User: What surface does this 84-residue minibinder cover on its target, the mRNA-degrading toxin of a Pseudonocardia MazEF toxin-antitoxin module?

Target: MSEIRRGDIRRYEPVLARPGQSLYRVVVSPDAFNQSASPIVLGLHVVDHDPGGLLAVQTGSGGWALIPSIEGVHKRRLGEIVGRLTAEEREAVDRALKAVLDLD

Starting binder: SEKLKKEALKAVKEALKFLKKLNPEYAGVEKEVVEDNKDLLNYVNLESPKAMVATVAWGVKISLGLPEEDAKKLKEFLEKEFAN

Computed backbone of the complex, before any changes:
């Protein structure tokens, strides 16, 4: 499996398929954590429609990273890289995460 | 401890039996859920039965993407069976 990095957009391989489930995740945890022995990373769901408002950031592949969807993701559930956030998109995701978590 | 890790793996399997009774849709997932949670249980340091229950409840929840209602029922089940 390729090295997991912050800003990766990766295929999500669910244990149980559900209708309408997002099949992609944006990795938002830091690389020191992503590349540690932890079996978990932090990710955001990527959806294929604009949910509107300040709680989603558009990605270059036509998806939207849902900021409130931040959650633990088992590394076993992450597959191939299908894209990566650009520098601008990464900054937008960072700003949005800081805002919803009330960080500096 | 190794004793709590063994009990945690038993709790994962009991969680799946409980979930299958709750909704048959949850059947047929043991291999993947056990693999996910074995990795998690090997990483964390379990200090108590309460910590073990919290860890298993969360790990199974995120493996299956459980709705909050079902995750709550699972946690209550595990607390009753393993935290006392």
């Amino acid at each position: 499996m390729s090295e997991i990095r912050r800003g990766d957009i990766r295929r999500y391989e669910p244990v149980l398929a559900r209708p309408g489930q997002s099949l992609y995740r944006v990795v938002v945890s830091p690389d020191a954590f992503n590349q540690s022995a932890s079996p978990i990373v932090l990710g955001l769901h990527v959806v294929d429609h604009d949910p509107g408002g300040l709680l989603a950031v558009q990605t270059g592949s036509g998806g939207w990273a849902l900021i409130p969807s931040i959650e633990g993701v088992h590394k076993r559930r992450l597959g191939e890289i299908v894209g990566r956030l650009t520098a601008e998109e990464r900054e937008a995701v960072d700003r949005a995460l800081k805002a919803v978590l009330d960080l500096d | 401890s190794e004793k709590l890790k063994k009990e945690a793996l038993k709790a994962v399997k009991e969680a799946l039996k409980f979930l299958k009774k709750l909704n048959p849709e949850y059947a047929g997932v043991e291999k993947e859920v056990v693999e996910d949670n074995k990795d998690l249980l090997n990483y964390v340091n379990l200090e108590s039965p309460k910590a073990m229950v919290a860890t298993v409840a969360w790990g199974v929840k995120i493996s299956l993407g459980l709705p909050e209602e079902d995750a709550k029922k699972l946690k209550e089940f595990l607390e009753k069976e393993f935290a006392n």

Advisor: It covers a target loop bearing Val15, Leu16 and Arg18, a stretch from Ala37 to Ile40, and His74 on a strand beside the positively charged, helical Arg76 and Arg77. Most contacts come from the binder's second and third helices and nearby loops. All structures and outcomes here are computed, not measured.

User: The binder's Asp36, in helix 2, lies against the target's His74 and forms a salt bridge with Arg77. Does Asp36Glu hurt predicted binding?

Advisor: No, it is essentially unchanged. Glutamate keeps both contacts, so either acid seems to reach. The starting design remains the best design so far.

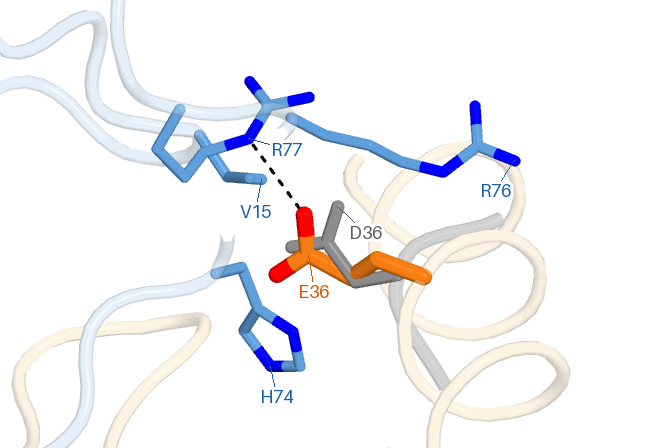
Asp36Glu near the target's His74, Arg76 and Arg77, with the old side chain gray, the new one orange and target residues blue. In every panel, a dashed line is a polar contact in that particular model; the discussion ignores those that don't recur across predictions.

User: The binder's Gly65, in the loop after helix 3, makes a backbone hydrogen bond to the target's Arg18. Would Gly65Val be a step backward?

Advisor: Yes, predicted binding worsens greatly, and no reliable bound arrangement emerges. In this design, the loop may struggle to accommodate a branched side chain.

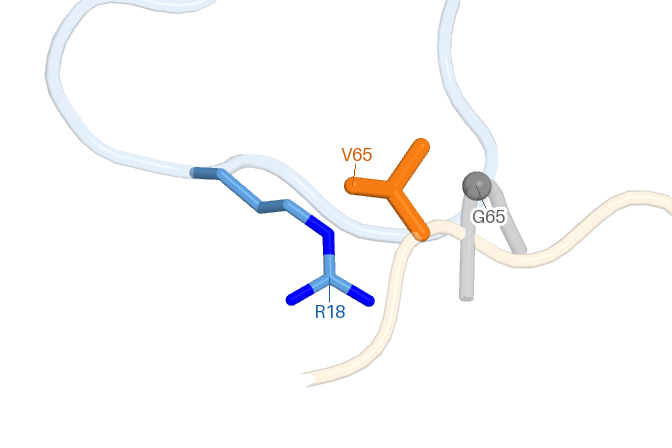
Gly65Val, overlaid on the earlier design's pose, near the target's Arg18.

User: The next trial combines Glu35Val and Tyr43Lys in helix 2 with Ile62Val in helix 3. The old residues touch the target's Arg76, Ala37 through Pro39, and His74, respectively. Is the variant predicted to be stronger or weaker?

Advisor: Much weaker, with no dependable placement on the target. Removing an acid and adding a lysine may be unfavorable near the target's arginines, but no single edit can be blamed.

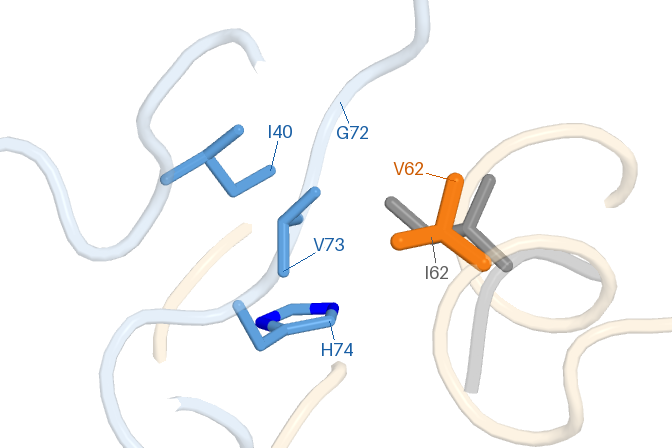
Ile62Val near the target's Ile40, Gly72, Val73 and His74.

User: Glu32, in the binder's helix 2, rests on the target's Val15. Judge Glu32Trp: does predicted binding drop?

Advisor: Yes, sharply, and the binding position becomes uncertain. The large ring may not fit, and the edit also removes a negative charge near the target's Arg77.

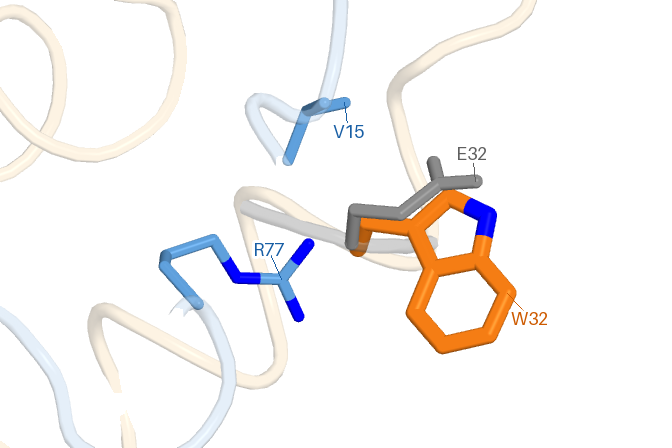
Glu32Trp near the target's Val15 and Arg77.

User: The backbone of the binder's Gly59, in helix 3, hydrogen-bonds to the target's His74. Does Gly59Phe hurt?

Advisor: Yes, it hurts predicted binding. Phe59 finds no consistent contact and the binder shifts. Its Val29 and Glu32 leave the target's Val15, and Glu35 leaves Arg76, while Glu32 pairs with Arg77 and Asp36 with Arg76. Probably the original arrangement has no room for the ring.

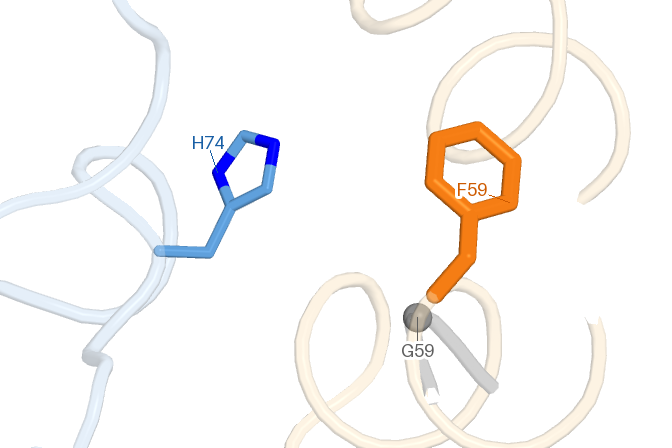
Gly59Phe near the target's His74.

User: Now Asp36Glu comes with Asn37Ala and Trp58Tyr. Asp36 contacts the target's His74 and Arg77, neighboring Asn37 grazes His74, and Trp58, in helix 3, sits against Ile40. Would this be a step backward?

Advisor: No, a large predicted step forward, and all three edits carry into the new best design so far. Glu36 keeps the old contacts, Ala37 has no lasting ones, and Tyr58 hydrogen-bonds to the backbone of the target's Gly72. The binder's Glu35 gains a salt bridge with Arg76, while Gly59 and Ser63 lose their hydrogen bonds to His74.

Tyrosine's hydroxyl may provide a useful anchor. Asp36Glu alone made little difference, but the other edits are not isolated, so the credit belongs to the set.

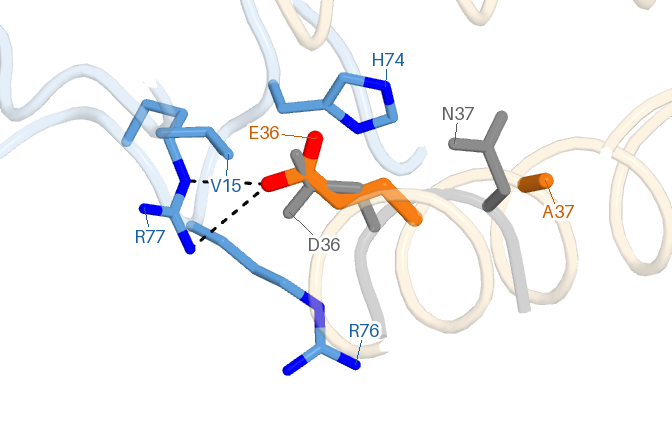
Asp36Glu and Asn37Ala near the target's Val15, His74, Arg76 and Arg77.

User: Gly65Val is tried on this design, again replacing the glycine whose backbone bonds to the target's Arg18. Is the predicted binding stronger or weaker than that of the best design so far?

Advisor: Stronger, so the edit is kept. Val65 retains the backbone bond and nestles against the target's Tyr12. The binder's Lys61 gains a salt bridge with the target's Glu71, which Ile62 now touches too. The intervening edits may have seated the binder so that valine fits: the same edit can have opposite effects in different backgrounds.

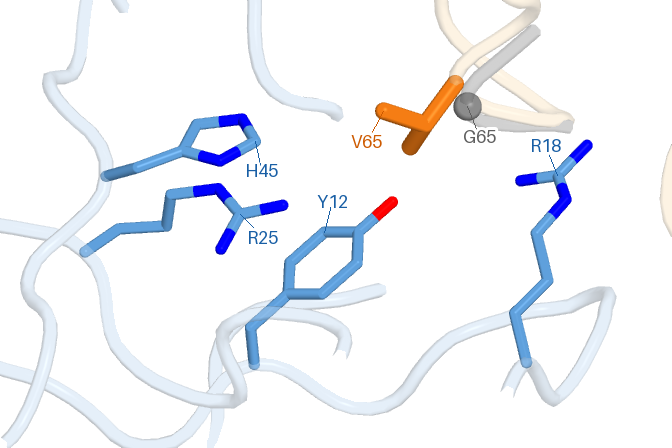
Gly65Val near the target's Tyr12, Arg18, Arg25 and His45.

User: The binder's Lys50, in helix 3, has no regular contact with the target. Judge Lys50Glu: does predicted binding drop?

Advisor: No, it holds steady. Glu50 makes no regular contact either, and is probably too distant for the charge reversal to matter. The edit is not kept.

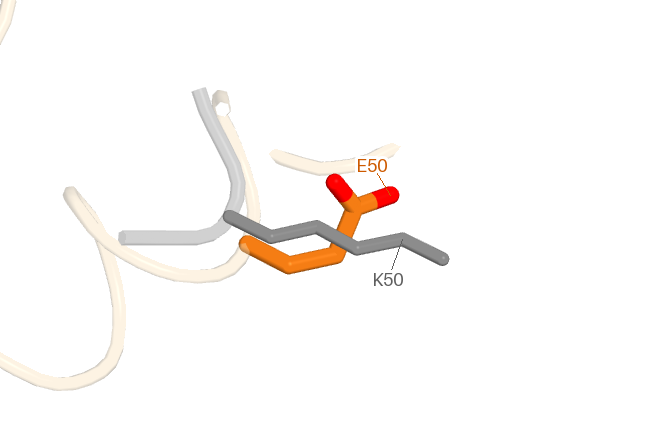
Lys50Glu, with no target residue close enough to draw.

User: The binder's Leu74, in helix 4, also lies away from the interface. Does Leu74Ala hurt?

Advisor: No, predicted binding is about the same. Alanine stays clear of the target too, which likely explains it. The best design so far keeps leucine.

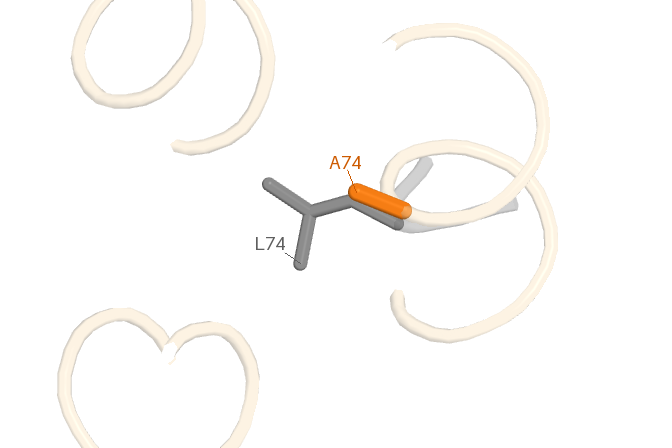
Leu74Ala, with no target residue near enough to show.

User: The binder's Tyr43 spreads across the target's Ala37, Ser38 and Pro39. Would Tyr43Val be a step backward?

Advisor: No, the prediction is more like standing still. Val43 touches only Pro39, suggesting that a small nonpolar contact suffices here. Tyrosine stays.

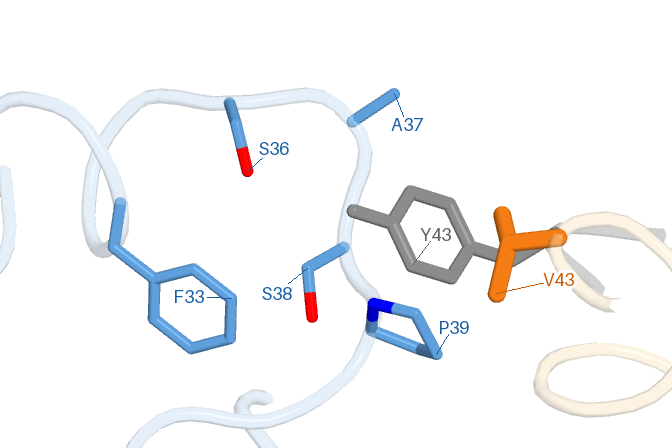
Tyr43Val near the target's Phe33 and Ser36 through Pro39.

User: The binder's Val65 touches the target's Tyr12 and bonds through its backbone to Arg18. Is Val65Phe expected to make a stronger binder or a weaker one?

Advisor: A much weaker one. Phe65 keeps the backbone bond but trades Tyr12 for His45, and the binder's Tyr58 and Ile62 lose their contacts with the target's Gly72. The ring is probably too large and disturbs helix 3.

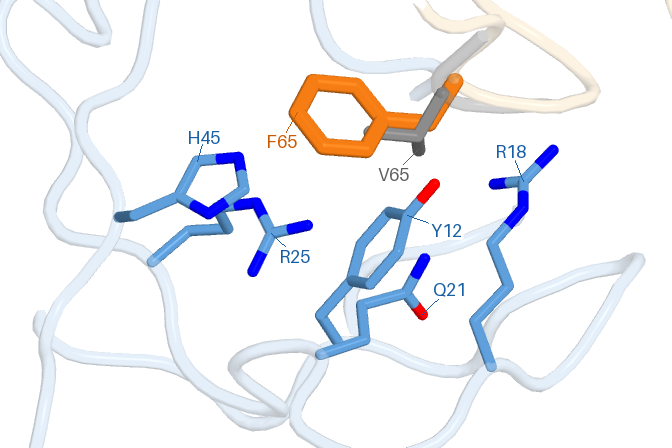
Val65Phe near the target's Tyr12, Arg18, Gln21, Arg25 and His45.

User: Glu25, in a binder loop, now only brushes the target's Leu16. Judge Glu25Ser: does predicted binding drop?

Advisor: No, it holds level. Serine brushes Leu16 just as lightly, so this position seems to contribute little. The edit is not carried forward.

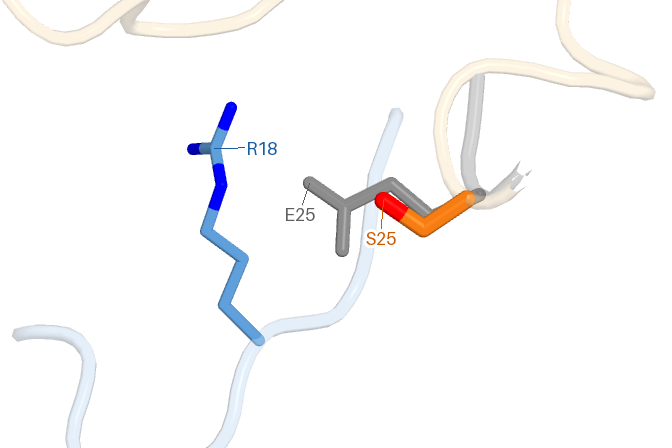
Glu25Ser near the target's Arg18.

User: Next door, the binder's Tyr26 rests against the target's Leu16. Does Tyr26Arg hurt?

Advisor: Yes, it badly hurts predicted binding, leaving no trustworthy complex. Arginine is probably a poor substitute for an aromatic ring against leucine, and the target's Arg18 may repel it.

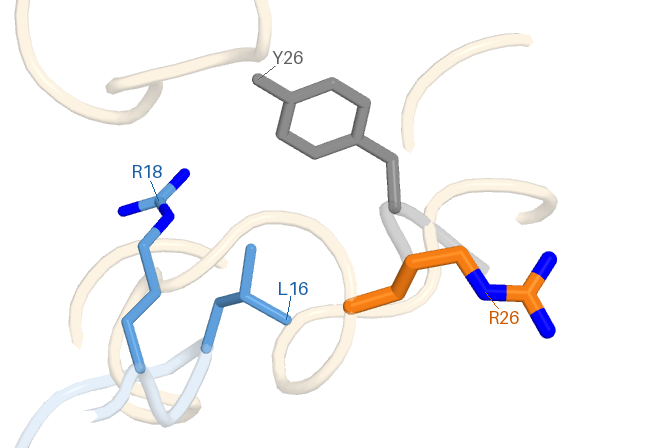
Tyr26Arg, overlaid on the earlier design's pose, near the target's Leu16 and Arg18.

User: Take Glu25Ala, Asp39Asn and Tyr43Ile together. Glu25 grazes the target's Leu16, Asp39 in helix 2 touches Pro39 and forms a salt bridge with Arg76, and Tyr43 covers Ala37 through Pro39. Would this be a step backward?

Advisor: Yes, predicted binding worsens greatly, with no convincing docked structure. Binder positions 25 and 43 each tolerated a smaller residue, so losing Asp39's charge is the likeliest cause, though this trial does not isolate it.

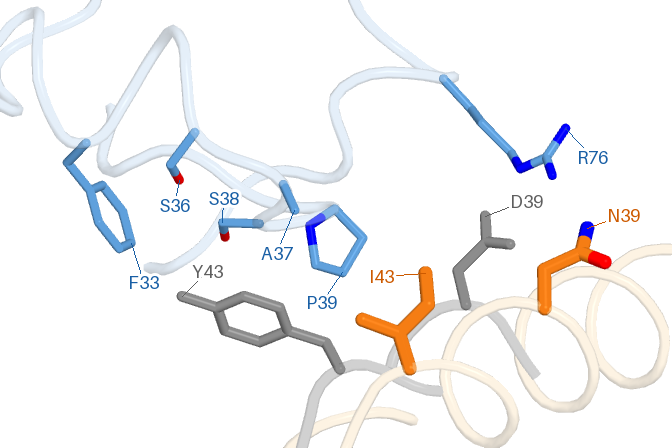
Tyr43Ile and Asp39Asn, overlaid on the earlier design's pose, near the target's Phe33, Ala37, Pro39 and Arg76.

User: The binder's Glu36 lies against the target's His74 and pairs with Arg77. Which better describes the prediction for Glu36Trp, stronger or weaker?

Advisor: Far weaker. Trp36 touches and hydrogen-bonds to His74, and the binder's Ser63 regains its bond there. But the Arg77 salt bridge disappears, and the binder's Asp39 leaves the target's Pro39. Since both acids serve here, the lost charge probably matters, perhaps along with the added bulk.

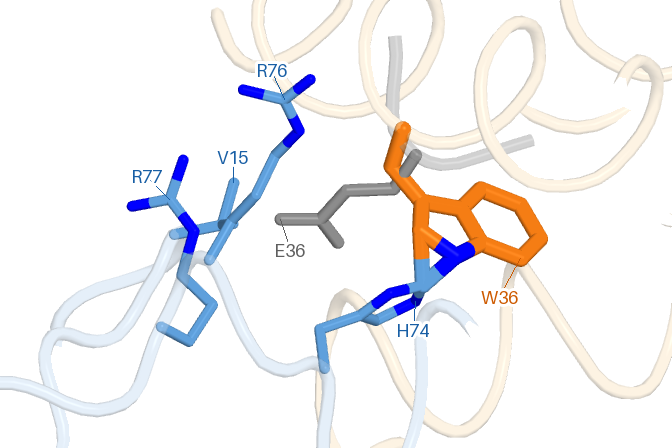
Glu36Trp near the target's Val15, His74, Arg76 and Arg77.

User: The binder's Ser63, in helix 3, makes only glancing contact with the target's Tyr12, Val15 and His74. Judge Ser63Leu: does predicted binding drop?

Advisor: Yes, steeply. Leu63 presses against Val15, His74 and Arg77. The binder's Glu36 adds a hydrogen bond to His74 and contact with Arg76, and its Leu40 meets the target's Ile40. These gains do not explain the decline, though leucine may crowd a partly polar spot.

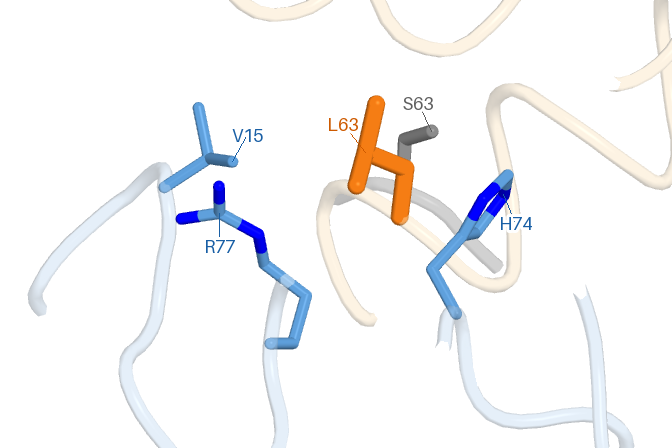
Ser63Leu near the target's Val15, His74 and Arg77.

User: The binder's Glu32 still rests on the target's Val15. Does Glu32Asp hurt?

Advisor: No, predicted binding is essentially unchanged. Asp32 keeps that contact and adds a salt bridge with Arg77, with no clear benefit. Either acid seems acceptable where tryptophan was not, and glutamate stays.

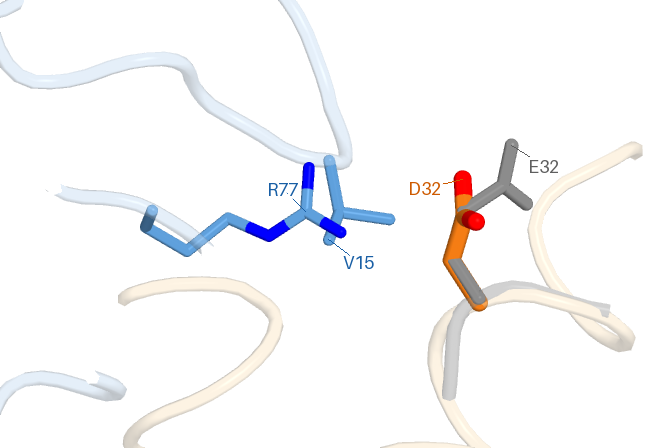
Glu32Asp near the target's Val15 and Arg77.

User: Which design is best overall?

Advisor: The one carrying Asp36Glu, Asn37Ala, Trp58Tyr and Gly65Val. It is predicted to bind far better than the start, and its interface is modelled with confidence.

Final binder: SEKLKKEALKAVKEALKFLKKLNPEYAGVEKEVVEEAKDLLNYVNLESPKAMVATVAYGVKISLVLPEEDAKKLKEFLEKEFAN

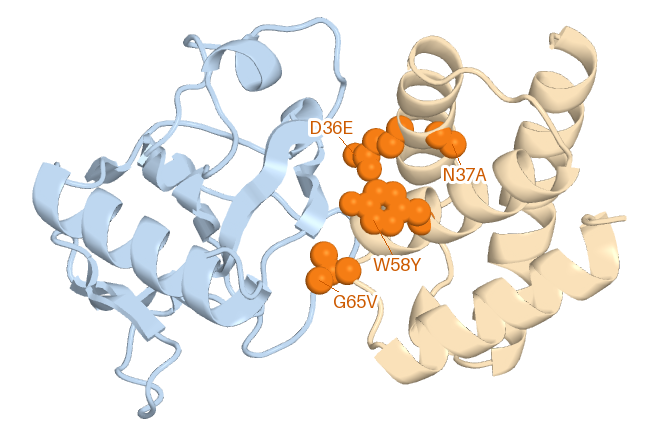
The whole final complex, with the target pale blue, the binder pale orange and side chains that differ from the start as orange spheres.

User: What does this target want from a binder?

Advisor: The predictions favor an acidic face on helix 2, with the binder's Glu35 and Asp39 pairing with the target's Arg76, and an acid at 36 pairing with Arg77. They also favor nonpolar contact with the target's Val15 and Leu16, supplied by the binder's Tyr26, Val29 and Leu64.

Along the target's strand, the best model has the binder's Tyr58 bonding to the Gly72 backbone, Lys61 pairing with Glu71, and Ile62 covering Glu71, Gly72 and His74. Valine at binder position 65 suits the target's Tyr12, but helps only once the edits at 36, 37 and 58 are present. Position 43 accepts tyrosine or valine against Pro39, while 25, 50 and 74 tolerate the single edits tried.

The predictions disfavor tryptophan at binder positions 32 and 36, phenylalanine at 59 and 65, leucine at 63, arginine at 26, and probably any loss of the acids that pair with the target's arginines.